# Side-chain replacements in a nanobody against PTS galactitol transporter subunit IIC

Target sequence: MQQFDYTISDPMGLHARPAGQLVRQAAAFKSRVTIRRGDREADCTRLLRVMALCAAAGETVTFTVDGEDEQAACEAMRAFCAESL

Starting nanobody (VHH): EVQLVESGGGLVQAGGSLRLSCAASGFPVSSKVMDWYRQAPGKQRVVVASIIIDGITDYSNSVKGRFTISRDNAKNTVYLQMNSLKPEDTAVYYCAAFDVDDDGDLLMYWGQGTQVTVSS

This is the structural model for those sequences.
Amino acid sequence: MQQFDYTISDPMGLHARPAGQLVRQAAAFKSRVTIRRGDREADCTRLLRVMALCAAAGETVTFTVDGEDEQAACEAMRAFCAESL
Amino acid sequence: EVQLVESGGGLVQAGGSLRLSCAASGFPVSSKVMDWYRQAPGKQRVVVASIIIDGITDYSNSVKGRFTISRDNAKNTVYLQMNSLKPEDTAVYYCAAFDVDDDGDLLMYWGQGTQVTVSS
Repeated sequence: MQQFDYTISDPMGLHARPAGQLVRQAAAFKSRVTIRRGDREADCTRLLRVMALCAAAGETVTFTVDGEDEQAACEAMRAFCAESL
Repeated sequence: EVQLVESGGGLVQAGGSLRLSCAASGFPVSSKVMDWYRQAPGKQRVVVASIIIDGITDYSNSVKGRFTISRDNAKNTVYLQMNSLKPEDTAVYYCAAFDVDDDGDLLMYWGQGTQVTVSS
């Protein structure tokens, strides 16, 4: 299991466009990707649940990547976040 | 049945160009988000280009300005025009379609992939 924090830099937060990009990227991995904001979490296969987190600009979320490809998937998730969130 | 069939991959020298095609069946390409992914040796499959239902396109930073995604609704085909190719673009390229089921869960459909090899 790999885990990292990311602070949202998109001025509109985790809105529909970046949320859609996130779930599509996560779908490419064999590992399960979970995003958590405070006490709320969502599996990154659940687009509406990810959007319901309502993560805003400047908020820190935690990604958990767990599976057989978790090391490489976590690296790809860090890069995705820096580029798109 | 949904099917995606990629073609157009091959060997090309650095600085060259290729055009990949993704022939779709079972749905209109305009009705779903269509993505191109690539998987380099030893790396994860990552998204490089997207075209959404209303035609807006997005690109990863690694390919912006060099790759262009487009679709031809009459041929039910999505294209990836790849210019100024570099050895680091060497990967299997996958076409994918994205949908959301009635429960809000992600549905992804994948092609078989087409190999692109860029030699120096």

The target was PTS galactitol transporter subunit IIC from Oscillospiraceae, possibly a single domain of it. All structures and binding effects here came from prediction, not laboratory measurement. Numbering is sequential along each chain, with no antibody scheme.

The site was mostly helical, running from target R17 to A28, with loop residues F29, T45 and R46 and a stretch from D69 to E83 nearby. The nanobody met it with all three CDRs and part of its framework. Each variant was built on the current lead and compared with it.

## I52Y

Binder I52, in CDR2, had no consistent target contact. Predicted binding after I52Y was better than that of the starting design. The tyrosine lay against target R17 and R24 and hydrogen-bonded to R24, and binder D35 now also nestled against R24. A flat ring with a polar tip probably suited these arginines. This variant became the current lead.

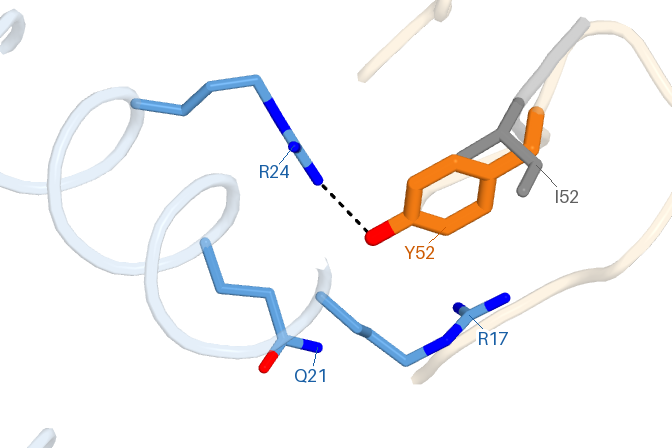
I52Y with target R17, Q21 and R24, showing the old side chain in gray, the new one in orange and target residues in blue. In every panel, a dashed line is a polar contact in that particular model; the description keeps to bonds found in a majority of the models.

## D105Y

Binder D105, in CDR3, rested against target R46 and formed a salt bridge with it. D105Y was a neutral change for modelled binding and was not kept. Tyrosine still touched R46 and hydrogen-bonded to it, perhaps compensating for the missing charge. Elsewhere, binder Q44 lost its packing against target D69.

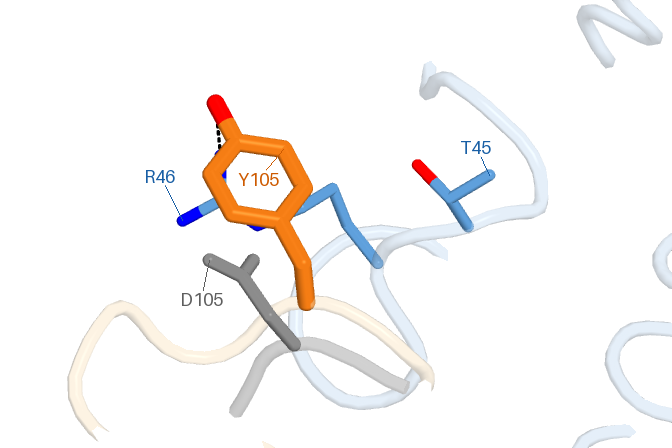
D105Y beside target T45 and R46.

## Y59L

Binder Y59, in CDR2, only grazed target E83. With Y59L, computed association was on par with the current lead, which stayed in place. Leucine made equally little contact, suggesting that this side chain contributed little.

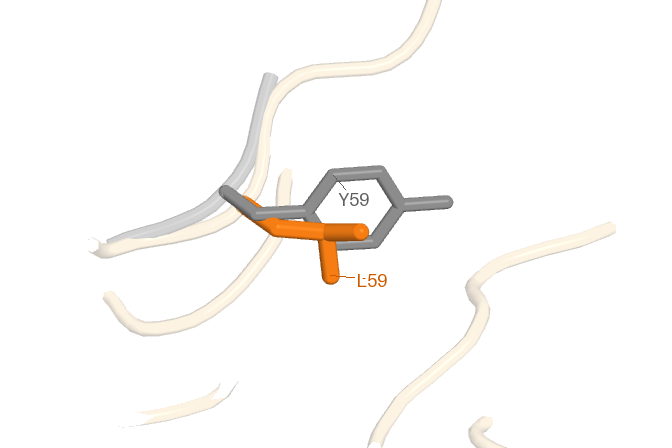
Y59L, with no target residue near enough to be drawn.

## Y52D, D58M and F98Y

In the binder's CDR2, Y52 contacted target R17 and R24, while D58 formed a salt bridge with target R17 and a hydrogen bond with Q21. Binder F98, in CDR3, sat against target V23 and R24. As a result of Y52D, D58M and F98Y, much predicted affinity was lost. No reliable complex emerged, and this variant alone could not show which replacement mattered.

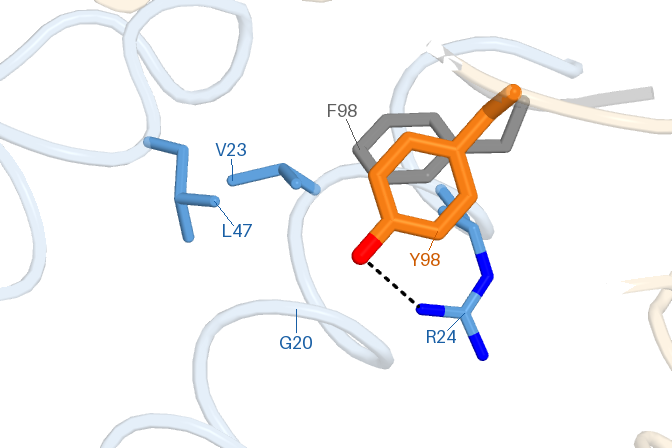
F98Y among target G20, V23, R24 and L47.

## Y52D

Here only binder Y52, the ring against target R17 and R24, was replaced. Predicted binding after Y52D was far worse than that of the current lead, with no dependable placement on the target. Aspartate can pair with arginine, but it probably lacked the reach and packing surface needed here.

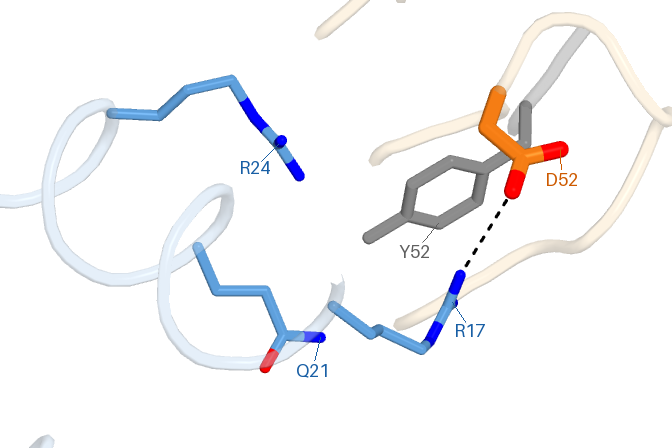
Y52D near target R17, Q21 and R24.

## G104I

Binder G104, in CDR3, shared a backbone-to-backbone hydrogen bond with target L47. G104I was a setback for computed binding. Its backbone bonded to target R46 instead, and binder L106 exchanged contact with target A27 for R24. A branched residue may have disturbed a loop shape that glycine allowed.

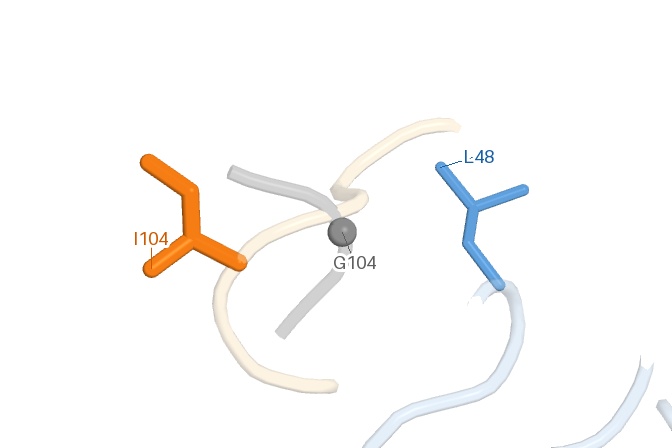
G104I next to target L48.

## D35S

Binder D35, in CDR1, pressed against target R24 in a salt bridge. For the binder carrying D35S, modelled association was strongly disfavored relative to the current lead, and its position became uncertain. Short, neutral serine presumably could not balance the arginine's charge within the interface.

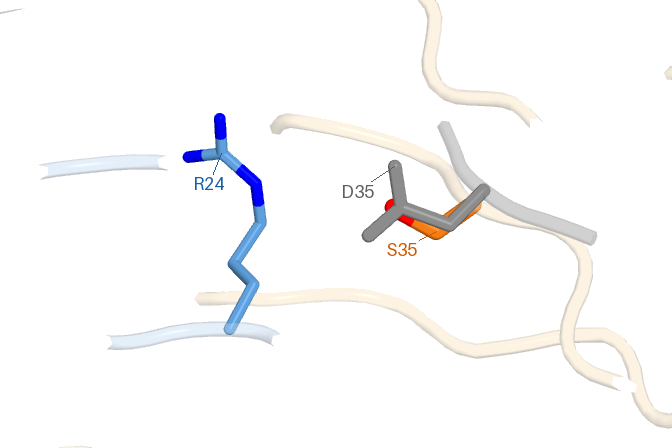
D35S with target R24.

## D105N

This replacement removed the charge from binder D105, the salt-bridge partner of target R46. With D105N, predicted affinity was neither gained nor lost, and aspartate was retained. Asparagine hydrogen-bonded to R46. Together with D105Y, this suggested that a neutral polar partner was enough.

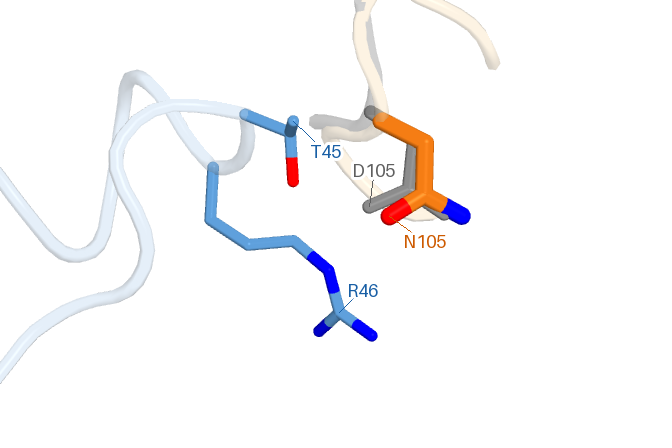
D105N alongside target T45 and R46.

## Y52E, Y59K and L106Y

Binder Y52 engaged target R17 and R24, and binder Y59 brushed target E83. In CDR3, L106 touched target V23 and A27 and shared a backbone hydrogen bond with T45. Computed binding after Y52E, Y59K and L106Y was far worse than that of the current lead, leaving no trustworthy contacts to inspect. Losing the ring at 52 was a plausible cause, given Y52D, but the three effects were not separated.

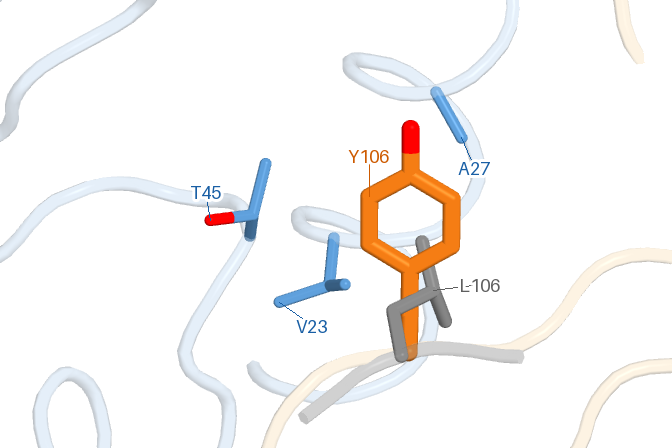
L106Y near target V23, A27 and T45.

## I56Y

Binder I56, in CDR2, scarcely reached target R17. Introduced into the current lead, I56Y was neutral for predicted binding and was not carried forward. The ring settled against R17, but binder D58 lost its salt bridge to that arginine, so the two effects may have cancelled.

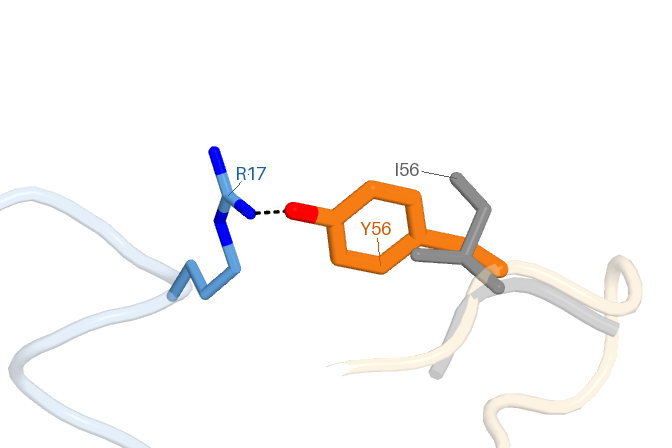
I56Y beside target R17.

## Y52W

Binder Y52 offered packing to target R17 and R24 and a hydrogen bond to the latter. With Y52W, modelled association was heavily disfavored relative to the current lead, and no convincing arrangement was found. Being aromatic was apparently insufficient: tryptophan is bulkier than tyrosine and lacks its hydroxyl.

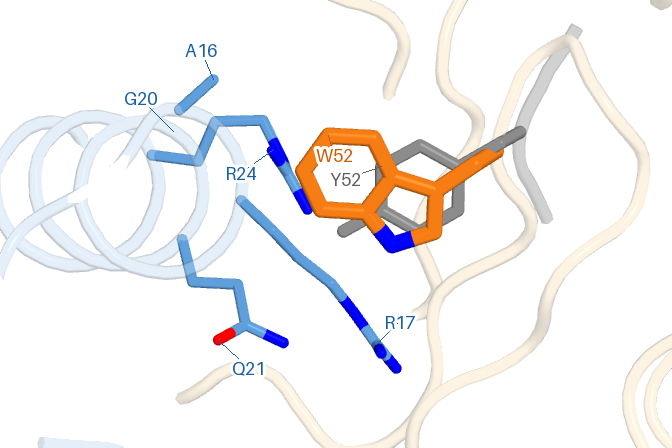
Y52W among target A16, R17, G20, Q21 and R24.

## D35E

This replacement lengthened binder D35, the salt-bridge partner of target R24, by one methylene. As a result of D35E, expected affinity fell sharply, and the binder could not be placed reliably. Since serine also fared badly, the position probably required both aspartate's charge and its length.

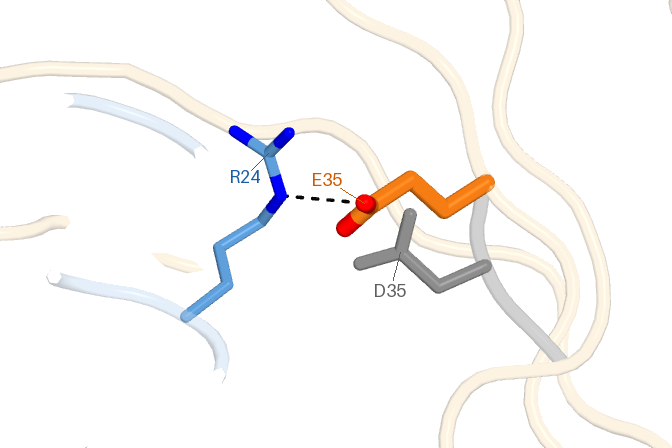
D35E with target R24.

## F98L

The ring of binder F98 lay against target V23 and R24. Predicted binding after F98L was much worse than that of the current lead, with no well-defined complex. Leucine is also hydrophobic, so the likely loss was the broad aromatic face beside the arginine.

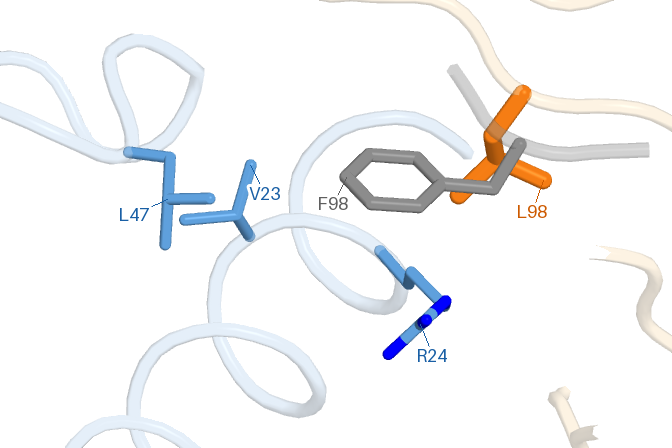
F98L near target V23, R24 and L47.

## Y52T, D58M and F98Y

Between them, binder Y52, D58 and F98 contacted target R17, Q21, V23 and R24. Introduced together, Y52T, D58M and F98Y were a large setback for modelled binding. The geometry was too uncertain to interpret. Threonine probably could not stand in for the ring, but none of these replacements was tested alone.

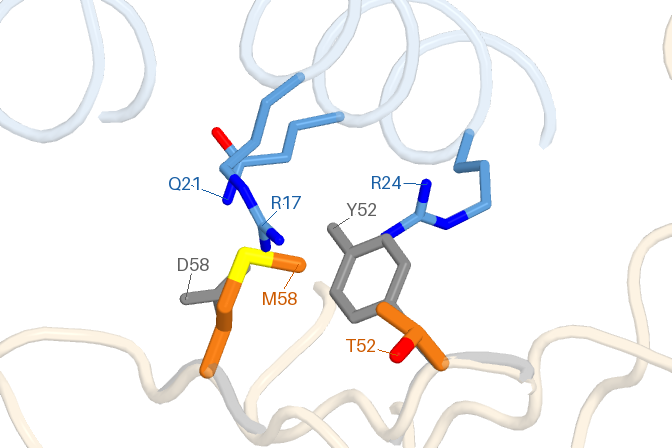
D58M and Y52T laid onto the earlier design's pose, with target R17, Q21 and R24.

## V33D

Binder V33, in CDR1, leaned on target R24. For the binder carrying V33D, computed association was strongly disfavored relative to the current lead, and no credible binding mode remained. A second carboxylate near binder D35 may have been costly to bury, besides removing nonpolar contact.

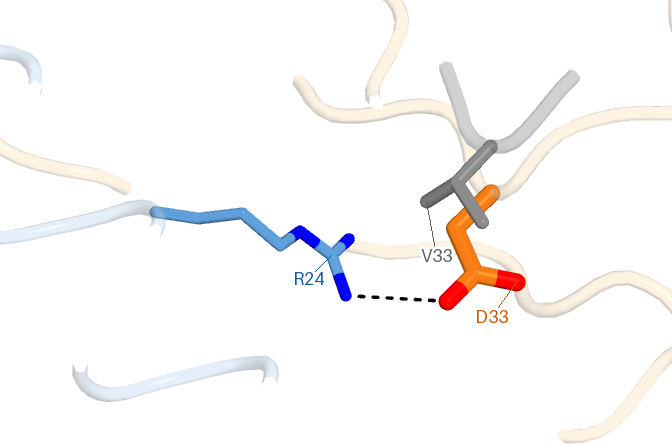
V33D beside target R24.

## I56S

Binder I56 made only glancing contact with target R17. As a result of I56S, predicted affinity was gained. Serine hydrogen-bonded to R17 and, unlike tyrosine, left the salt bridge from binder D58 intact. A small polar group seemed to fit without displacing its neighbors. This variant, carrying I52Y and I56S, became the current lead.

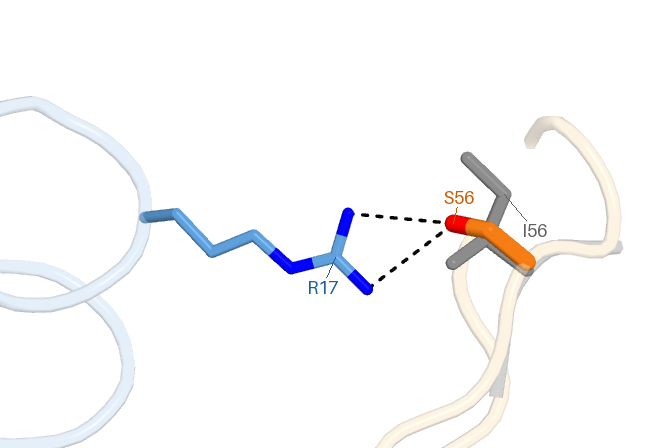
I56S with target R17.

## V33I, V100I and M108A

Binder V33 touched target R24. In CDR3, V100 skimmed target L47 and M108 rested on target A27. Modelled binding after V33I, V100I and M108A was better than that of the current lead, and all three were kept.

Binder I33 still met target R24, binder I100 now packed against target L47, and A108 had no lasting contact. Binder L106 traded target A27 for R24, while binder R45 and F98 stopped packing against target A28 and V23, respectively. The longer reach of isoleucine may have helped, but no single replacement could be credited.

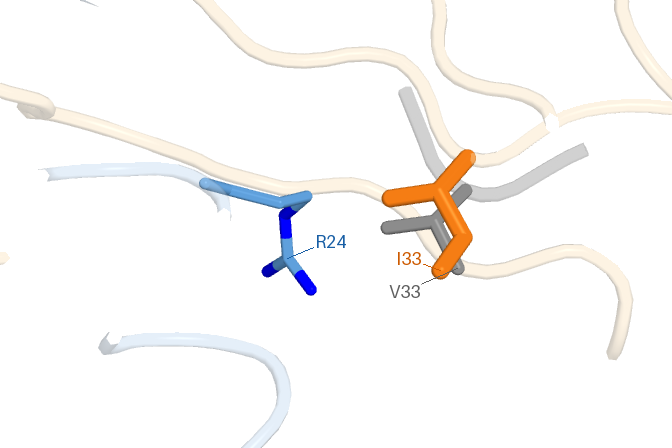
V33I next to target R24.

## I52Y, I56S, V33I, V100I and M108A together

Best design overall: EVQLVESGGGLVQAGGSLRLSCAASGFPVSSKIMDWYRQAPGKQRVVVASIYIDGSTDYSNSVKGRFTISRDNAKNTVYLQMNSLKPEDTAVYYCAAFDIDDDGDLLAYWGQGTQVTVSS

Its predicted binding was far better than that of the starting nanobody, although the modelled interface was only moderately certain.

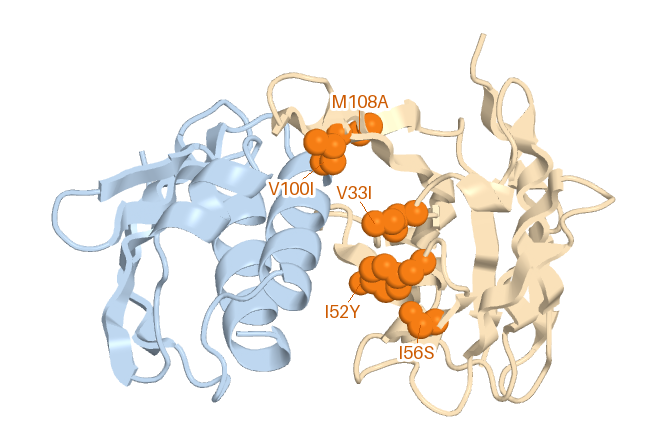
The final complex, with the target in pale blue, the binder in pale orange and side chains changed from the start as orange spheres.

## What this target wants from a binder

The predictions favored a close fit around target R24, built from binder aspartate at 35, tyrosine at 52, phenylalanine at 98 and valine or isoleucine at 33. At target R17, they favored a small hydrogen-bonding residue at binder 56 alongside the D58 salt bridge. In CDR3, glycine was preferred over isoleucine at 104, and the best design had hydrophobic side chains at 100 and 106. Framework Y37, Q44, R45, V47, N61 and W110 also made contacts but were never varied.

Binder positions 59 and 105 tolerated the single replacements tried. The predictions argued against placing acids at 33 or 52 merely because arginines were nearby, and against assuming that similar residues were interchangeable around target R24, where D35E, Y52W and F98L each cost much computed affinity.